The target is the methylated-DNA-[protein]-cysteine S-methyltransferase DNA binding domain-containing protein from Brachybacterium.

Target sequence: MPERTTRTRMDDLTVERVLRVVEAIPPGRVAAYGEVGAIVGVGPRLVGRIMGTWGSSTPWWRVTNASGDHPLLARALPHWQEEGIVVKPNGLGCRMKDFGADLEQLRADAAPALAELKEAGA

Starting minibinder sequence: MKITVEEVKRLLKEYGLDELLENSSLAELYNMSEEDKEKLKKVIKILVEKYGEEAIIFVGFTFFPD

Predicted complex (target, then binder):
């Protein structure tokens, strides 16, 4: 019976894993779609689609493209100002060199939440 | 009721924005003419009225990730 077994779908687990990694990005840091995806094992395009559909309750302002540019910069700016993230000269985002999250630390910080999902292939 | 890529594309085309967005980078989005920016604001307002503020998150991350 499906009711007696935890129902796990690949799409549901993938979405949750992405959101958990995003939630682990520390204040004042950003991570690119590809960097989040590398921790989860998915490509950057899928990360973007997940953020668009389910990311509104996460710190979405901390997710950028590889250049540090943000598609919602005007709405991200109050959060960036609060967290000390500085807009770079081109006006479209931040410098990844200055504000990119430490990926080894992010992977480690996300690991407990990812382990709770109990997917063997993690 | 869920927002879809197809509905957003339809509205963008209705407002004359489909050519710019099919080949856009993020830089091209920010360099749009003021006229096209006003059209985009109208599309976003329609989507927000129907789906709520989450429509802005959807459009931003789904249509302008690069």
């Amino acid at each position: 019976m499906p009711e007696r077994t935890t129902r796990t779908r690949m799409d549901d687990l993938t979405v949750e894993r992405v959101l958990r990694v995003v939630e682990a990005i520390p204040p004042g840091r950003v991570a690119a779609y590809g960097e989040v995806g590398a921790i989860v094992g998915v490509g950057p395009r899928l990360v973007g689609r997940i953020m668009g559909t389910w990311g509104s309750s996460t710190p979405w302002w901390r997710v950028t493209n590889a250049s540090g540019d943000h598609p919602l910069l005007a709405r991200a700016l109050p959060h960036w100002q609060e967290e000390g993230i500085v807009v770079k000269p081109n006006g479209l985002g931040c410098r990844m060199k200055d504000f990119g999250a430490d990926l080894e630390q992010l992977r480690a910080d996300a690991a407990p939440a990812l382990a709770e999902l109990k997917e063997a292939g993690a | 009721m869920k927002i879809t890529v197809e509905e957003v594309k339809r509205l963008l085309k209705e407002y004359g924005l489909d050519e710019l967005l099919e080949n856009s980078s993020l830089a091209e989005l920010y360099n749009m003419s003021e006229e096209d920016k006003e059209k985009l604001k109208k599309v976003i307002k329609i989507l927000v009225e129907k789906y709520g503020e989450e429509a802005i998150i959807f459009v931003g991350f789904t249509f302008f990730p690069d």

All structures here are modeled, so every effect on binding is a prediction rather than a measurement.

## Trial 1

Q: What is the call on I to M at binder position 57: keep, cut or indifferent?

A: Keep; predicted binding improves, and this becomes the current lead. Methionine retains isoleucine's contacts with target S56 and W60 and adds G55, perhaps because an unbranched chain fits more easily. Nearby, binder F61 gains contact with target G52, and binder Y30 hydrogen-bonds to the backbone of target L73.

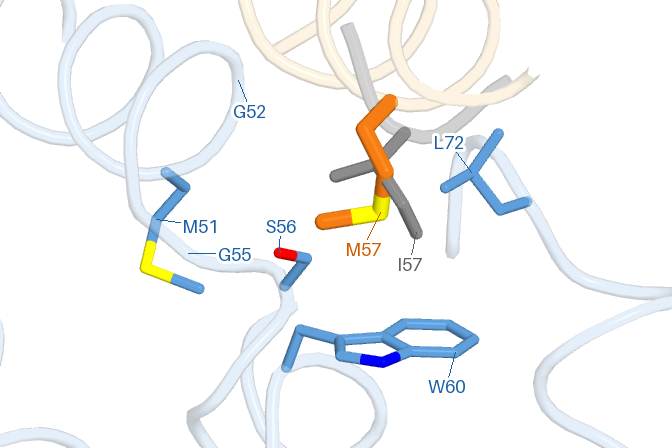
I to M at position 57, with the old side chain gray, the new one orange and target residues, including G55, S56 and W60, blue. Here and below, any dashes link polar atoms that lie close in one sampled model; only those that persist from model to model count as bonds in the text.

## Trial 2

Q: Is G to F at position 60 expected to keep, gain or lose binding?

A: It is expected to keep about the same binding, and the current lead stays. The ring rests against target P71 and L72, which glycine only grazes. Binder I56 also reaches target L72, but binder Y30 loses its bond to target L73, possibly offsetting these gains.

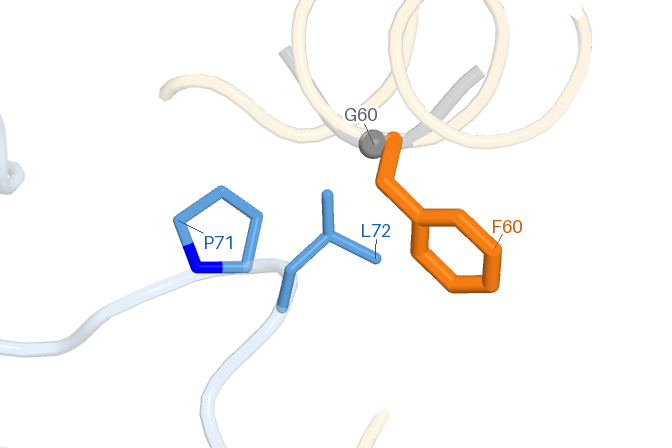
G to F at position 60, beside target P71 and L72.

## Trial 3

Q: Which binds more tightly, the current lead or a variant with M to S at position 57 and F to I at 61?

A: The current lead, by a wide predicted margin. The variant cannot be placed reliably on the target. In the lead, binder F61 nestles among target Y33, M51, G52, W60, H70, P71 and L72, with binder M57 one helical turn away. Shrinking both plausibly underfills this largely nonpolar site.

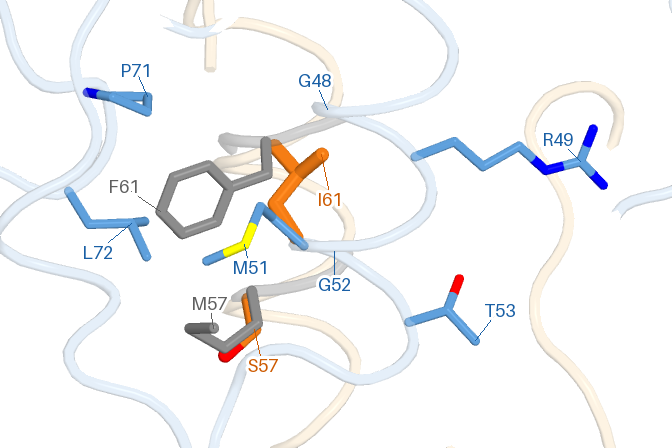
M to S at position 57 and F to I at 61, overlaid on the earlier pose near target M51, G52 and P71.

## Trial 4

Q: Do Y to L at position 30 and F to E at 61 leave affinity intact?

A: No, predicted affinity drops sharply, and no dependable binding arrangement emerges. Leucine cannot reproduce tyrosine's hydrogen bonds to the target backbone at H70, P71 and L73, while glutamate would bring charge into phenylalanine's hydrophobic site. Either could be responsible.

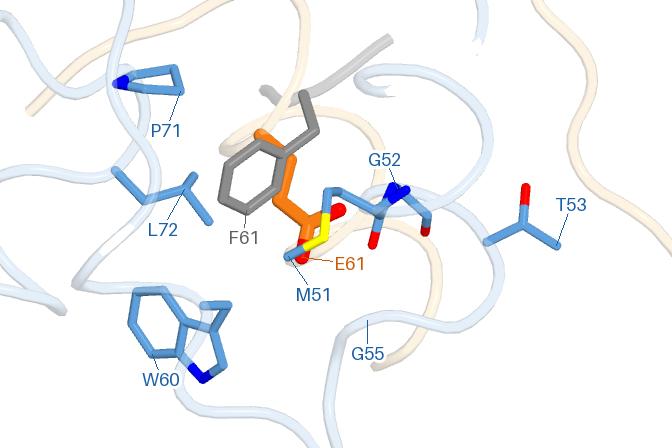
F to E at position 61, overlaid on the earlier pose near target M51, W60 and L72.

## Trial 5

Q: Does T to G at position 62 sacrifice binding strength?

A: No, modeled strength is preserved, though the substitution is not adopted. Threonine only brushes target G48, R49 and G52. Glycine's backbone hydrogen-bonds to target R49, which binder V5 now touches too. In exchange, binder Y30 loses its bond to target L73, and binder F61 its contact with target G52.

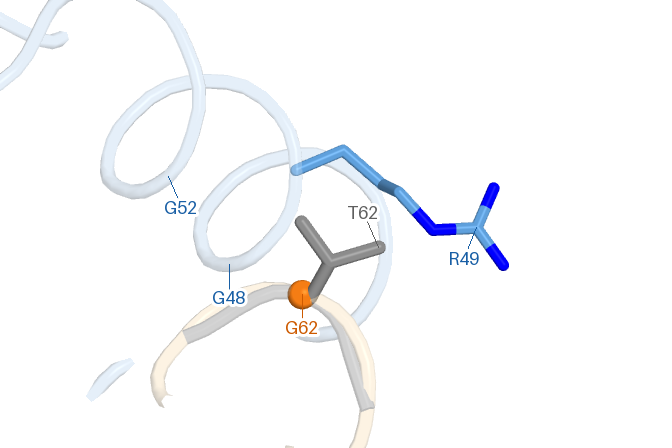
T to G at position 62, beside target G48, R49 and G52.

## Trial 6

Q: Does F to N at position 58 give the target a stronger partner?

A: No, a weaker one is predicted. The backbone hydrogen bond with target G52 survives, but the ring's packing against that residue disappears. Glycine leaves its backbone exposed, and a broad ring probably covers it better than a small amide.

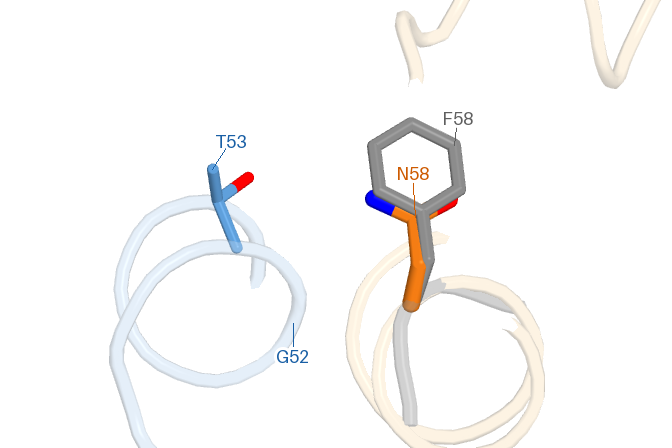
F to N at position 58, beside target G52 and T53.

## Trial 7

Q: Keep, cut or indifferent: Y to R at position 30 with P to I at 65?

A: Keep; computed binding improves, and both substitutions enter the current lead. Arginine still touches target L92 but trades tyrosine's hydrogen bonds for one to the backbone of target N90. In the binder's terminal loop, isoleucine keeps proline's contact with target Y33 and adds R45. Neither substitution can be credited alone.

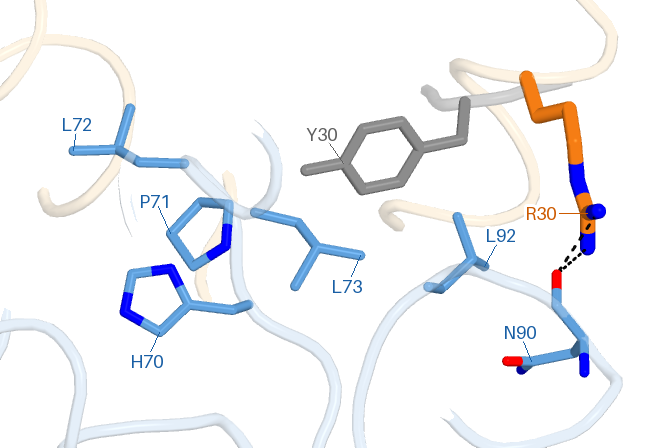
Y to R at position 30, with target H70, P71, L73, N90 and L92.

## Trial 8

Q: Should L to Y at position 26 with I to M at 65 keep, gain or lose binding?

A: A large loss is predicted. Tyrosine keeps leucine's contacts with target D69, H70 and P71, adding N65 and a hydrogen bond to the H70 backbone. Methionine extends beyond target Y33 and R45 to P44 and G48. These added contacts do not explain the loss.

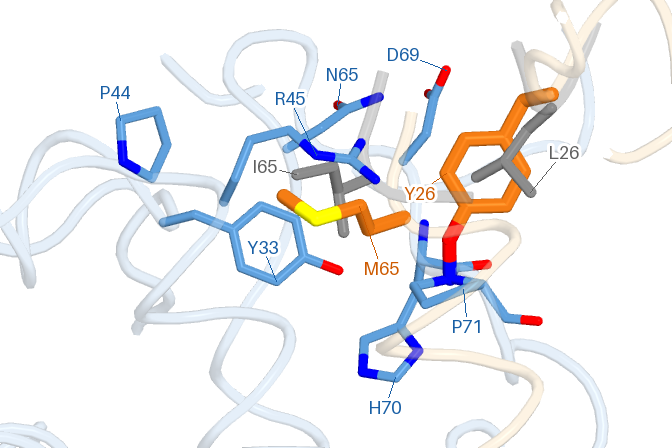
L to Y at position 26 and I to M at 65, with target Y33, R45, N65 and H70.

## Trial 9

Q: Which binds more tightly, the current lead or a variant with only L to Y at position 26?

A: The current lead is predicted to. Tyrosine again adds target N65 to leucine's contacts, so its bulk or polarity may simply fit less well. The loss is milder than in trial 8, suggesting that methionine at binder position 65 adds to the damage there.

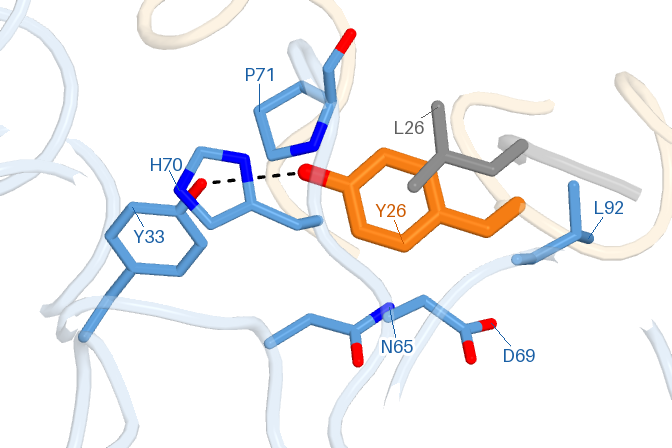
L to Y at position 26, beside target N65, D69, H70 and P71.

## Trial 10

Q: Does M to G at position 57 leave affinity intact?

A: No, computed affinity falls steeply, and the binder's placement becomes uncertain. Glycine removes the side chain that lies against target G55, S56, W60 and L72 in the current lead, and may also loosen the binder's helix.

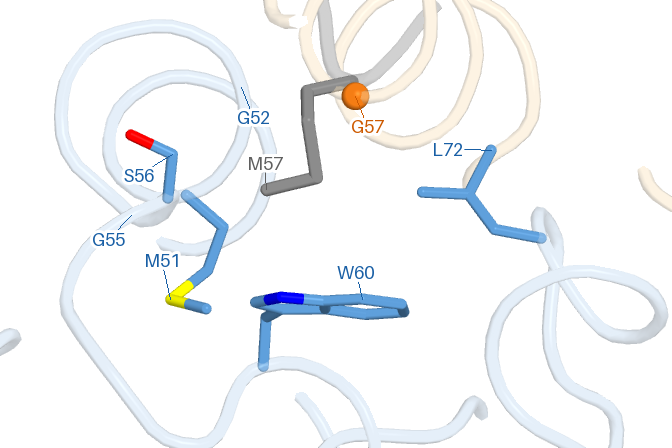
M to G at position 57, with target G55, S56, W60 and L72.

## Trial 11

Q: Do E to Y at position 54, M to L at 57, T to E at 62 and D to Q at 66 sacrifice binding strength?

A: Yes, much predicted strength is lost, leaving no trustworthy pose. In the lead, binder E54 skims target G52, binder T62 meets target R49, and binder D66 bonds through its backbone to target N65. Branched leucine may fit methionine's site poorly, but this trial cannot isolate that.

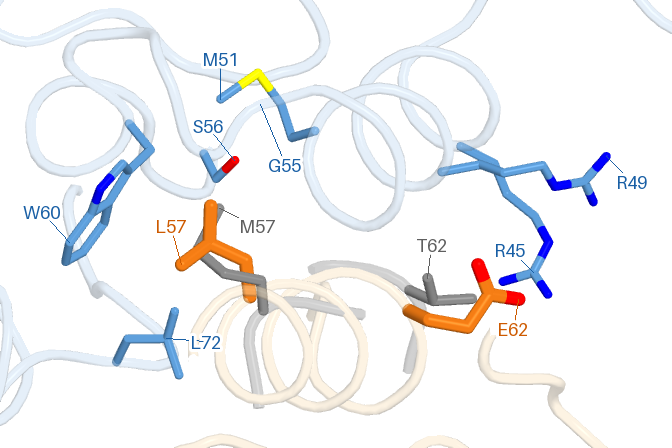
M to L at position 57 and T to E at 62, with target R49, S56 and W60.

## Trial 12

Q: Do V to E at position 5 and L to I at 26 give the target a stronger partner?

A: No, an equivalent one is predicted, so neither is carried forward. Glutamate forms a salt bridge with target R49, which valine hardly reaches. Isoleucine keeps leucine's contacts and adds target L92. Salt bridges often yield little when water competes for the charges, which may apply here.

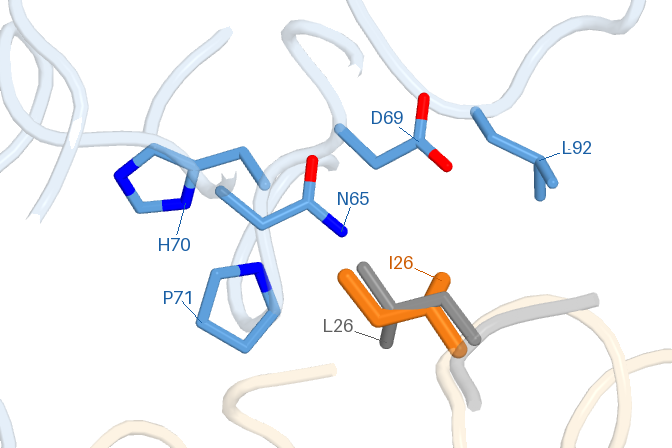
L to I at position 26, beside target D69, H70, P71 and L92.

## Trial 13

Q: What is the call on R to L at position 30 with F to Q at 58: keep, cut or indifferent?

A: Cut; predicted binding worsens greatly, with no convincing placement. Leucine cannot make arginine's hydrogen bond to target N90, and glutamine removes the ring covering target G52, echoing trial 6. Both may contribute.

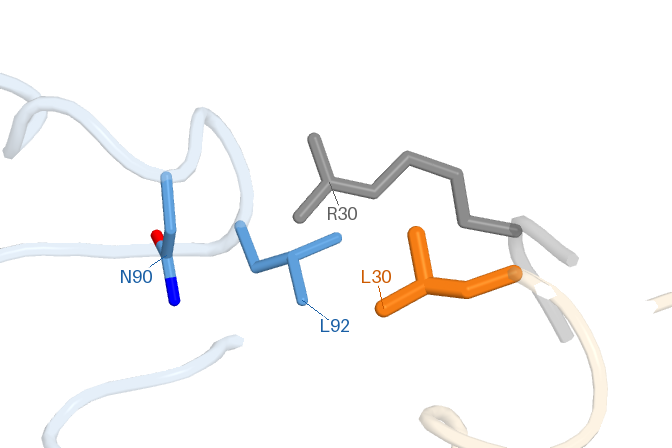
R to L at position 30, overlaid on the earlier pose near target N90 and L92.

## Trial 14

Q: Should A to Y at position 27, I to L at 56, F to G at 58 and F to L at 61 keep, gain or lose binding?

A: They are expected to lose it heavily, and the pose is unresolved. Removing both phenylalanine rings is a plausible cause. However, the substitutions also enlarge an alanine near target L92 and reshape the side chain against target R75.

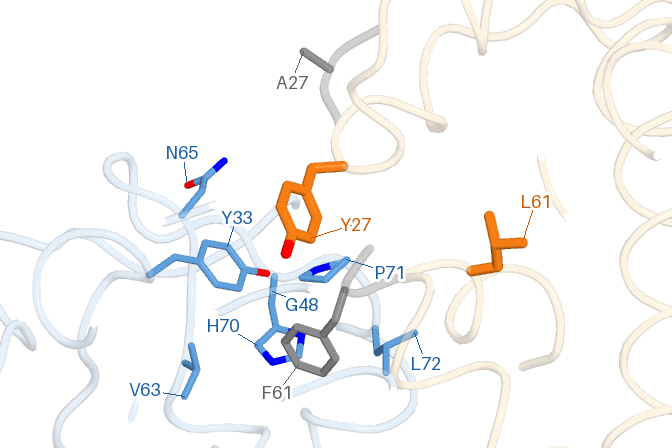
F to L at position 61 and A to Y at 27, overlaid on the earlier pose near target Y33, H70 and P71.

## Trial 15

Q: Which binds more tightly, the current lead or a variant with K to E at position 2, A to V at 27, R to L at 30 and T to W at 62?

A: The current lead, by prediction. Tryptophan keeps threonine's contact with target R49, adds G52, and hydrogen-bonds to T53 and the R49 backbone. Leucine still touches target L92 but loses the bond to N90, which may outweigh those additions. Binder positions 2 and 27 make little or no contact either way.

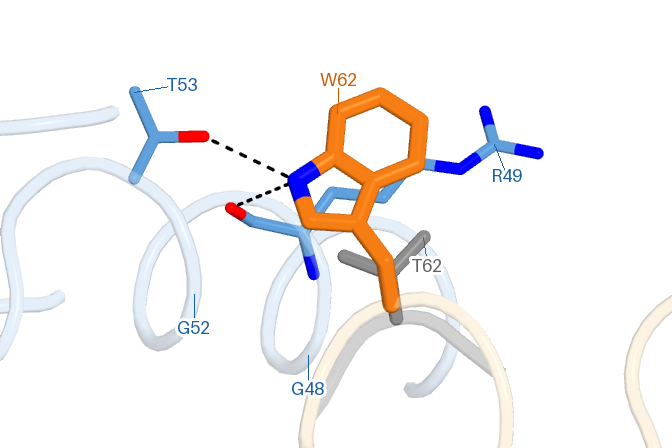
T to W at position 62, beside target R49, G52 and T53.

## Trial 16

Q: Do K to N at position 2, M to P at 57, G to M at 60 and I to P at 65 leave affinity intact?

A: No, modeled affinity plunges, and no reliable complex emerges. Proline at 57 is a reasonable suspect, since it tends to disrupt helices and removes methionine's reach toward target W60. Position 65 also gives up the isoleucine that touches target R45, so the cause remains uncertain.

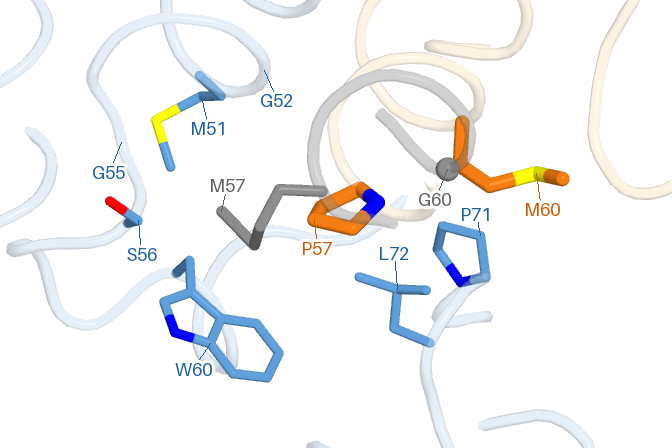
M to P at position 57 and G to M at 60, with target S56, W60, P71 and L72.

## Trial 17

Q: Do L to M at position 12, S to P at 24, E to D at 54 and G to F at 60 sacrifice binding strength?

A: No, predicted strength improves greatly, and all four enter the current lead. Phenylalanine covers target P71 and L72, which glycine scarcely meets. Aspartate grazes target S56 as well as G52, while positions 12 and 24 have no stable target contact. Phenylalanine alone is neutral on the earlier lead in trial 2, so contacts do not fully explain the gain; effects on the binder's own fold may contribute.

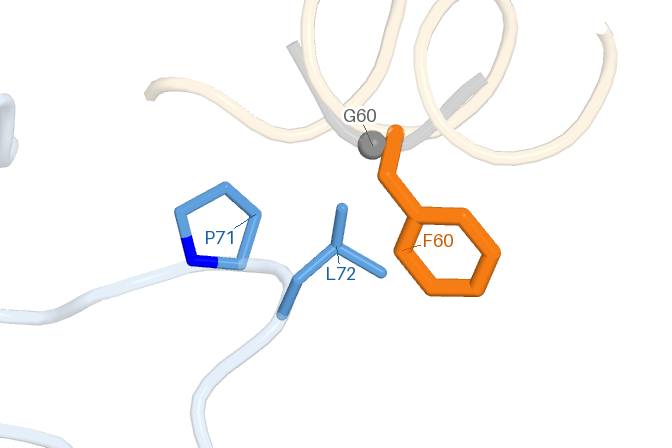
G to F at position 60, with target P71 and L72.

## Trial 18

Q: Do F to I at position 58 and F to Y at 61 give the target a stronger partner?

A: No, a far weaker one is predicted, with its placement in doubt. Isoleucine lacks the flat face that covers target G52, and tyrosine's hydroxyl may be hard to bury near target M51 and W60. Their effects cannot be separated.

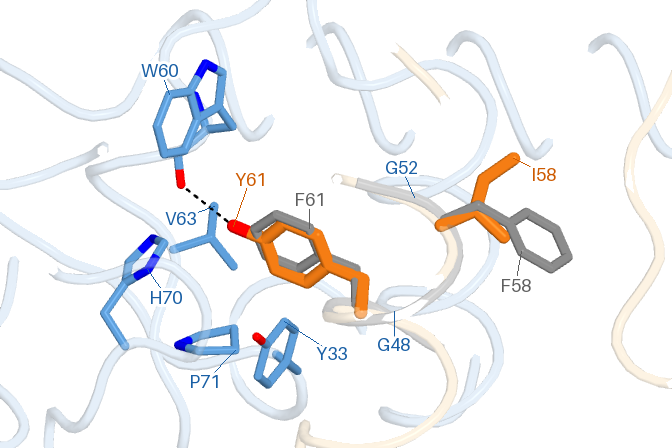
F to I at position 58 and F to Y at 61, with target Y33, G52, W60 and H70.

## Trial 19

Q: Keep, cut or indifferent: R to M at position 30, I to T at 56, F to W at 60 and D to V at 66?

A: Cut; computed binding is far worse. Methionine keeps contact with target L92 but loses the hydrogen bond to N90. The others retain their target partners: L72 and R75 for threonine, P71 and L72 for tryptophan, and N65 for valine's backbone. The missing bond may explain only part of the drop.

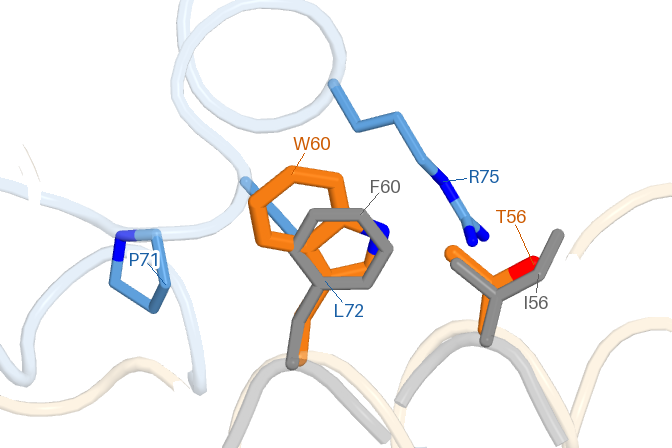
F to W at position 60 and I to T at 56, beside target P71, L72 and R75.

## The final design

The best design comes from trial 17 and also carries the substitutions from trials 1 and 7. It is predicted to bind far better than the start, with a confidently modeled interface.

Final sequence: MKITVEEVKRLMKEYGLDELLENPSLAELRNMSEEDKEKLKKVIKILVEKYGEDAIMFVFFTFFID

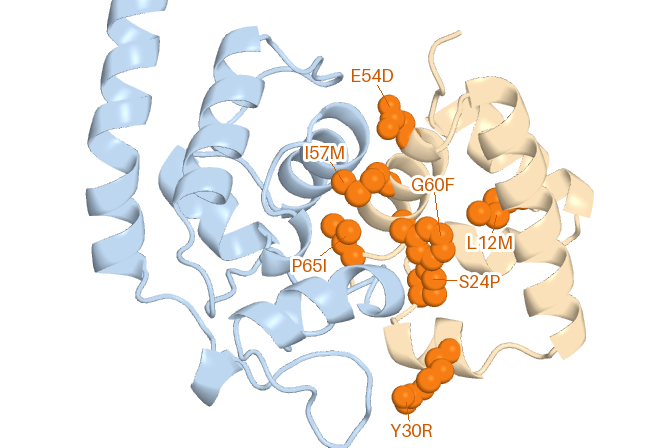
The final complex, with the target pale blue, the binder pale orange and side chains that differ from the start as orange spheres.

The predictions favor a hydrophobic helix face on the binder: flexible M57 against target G55, S56 and W60, aromatic F58 over target G52, and F61 among target Y33, M51, W60 and H70 through L72. Single substitutions support 57 and 58, whereas 61 is changed only in combinations. Binder F60 extends this face over target P71 and L72, though it accompanies a gain only as part of a group.

Around that core, the favored binder has an aliphatic side chain at 26, arginine at 30 reaching the backbone of target N90, and isoleucine at 65 against target Y33 and R45. Binder E53 forms a salt bridge with target R75, which binder I56 also touches.

The predictions argue against glycine at 57, asparagine at 58, tyrosine at 26, and the tested combinations that replace F61 or make position 30 nonpolar. Extra contacts alone, including those around target R49, do not reliably improve predicted binding.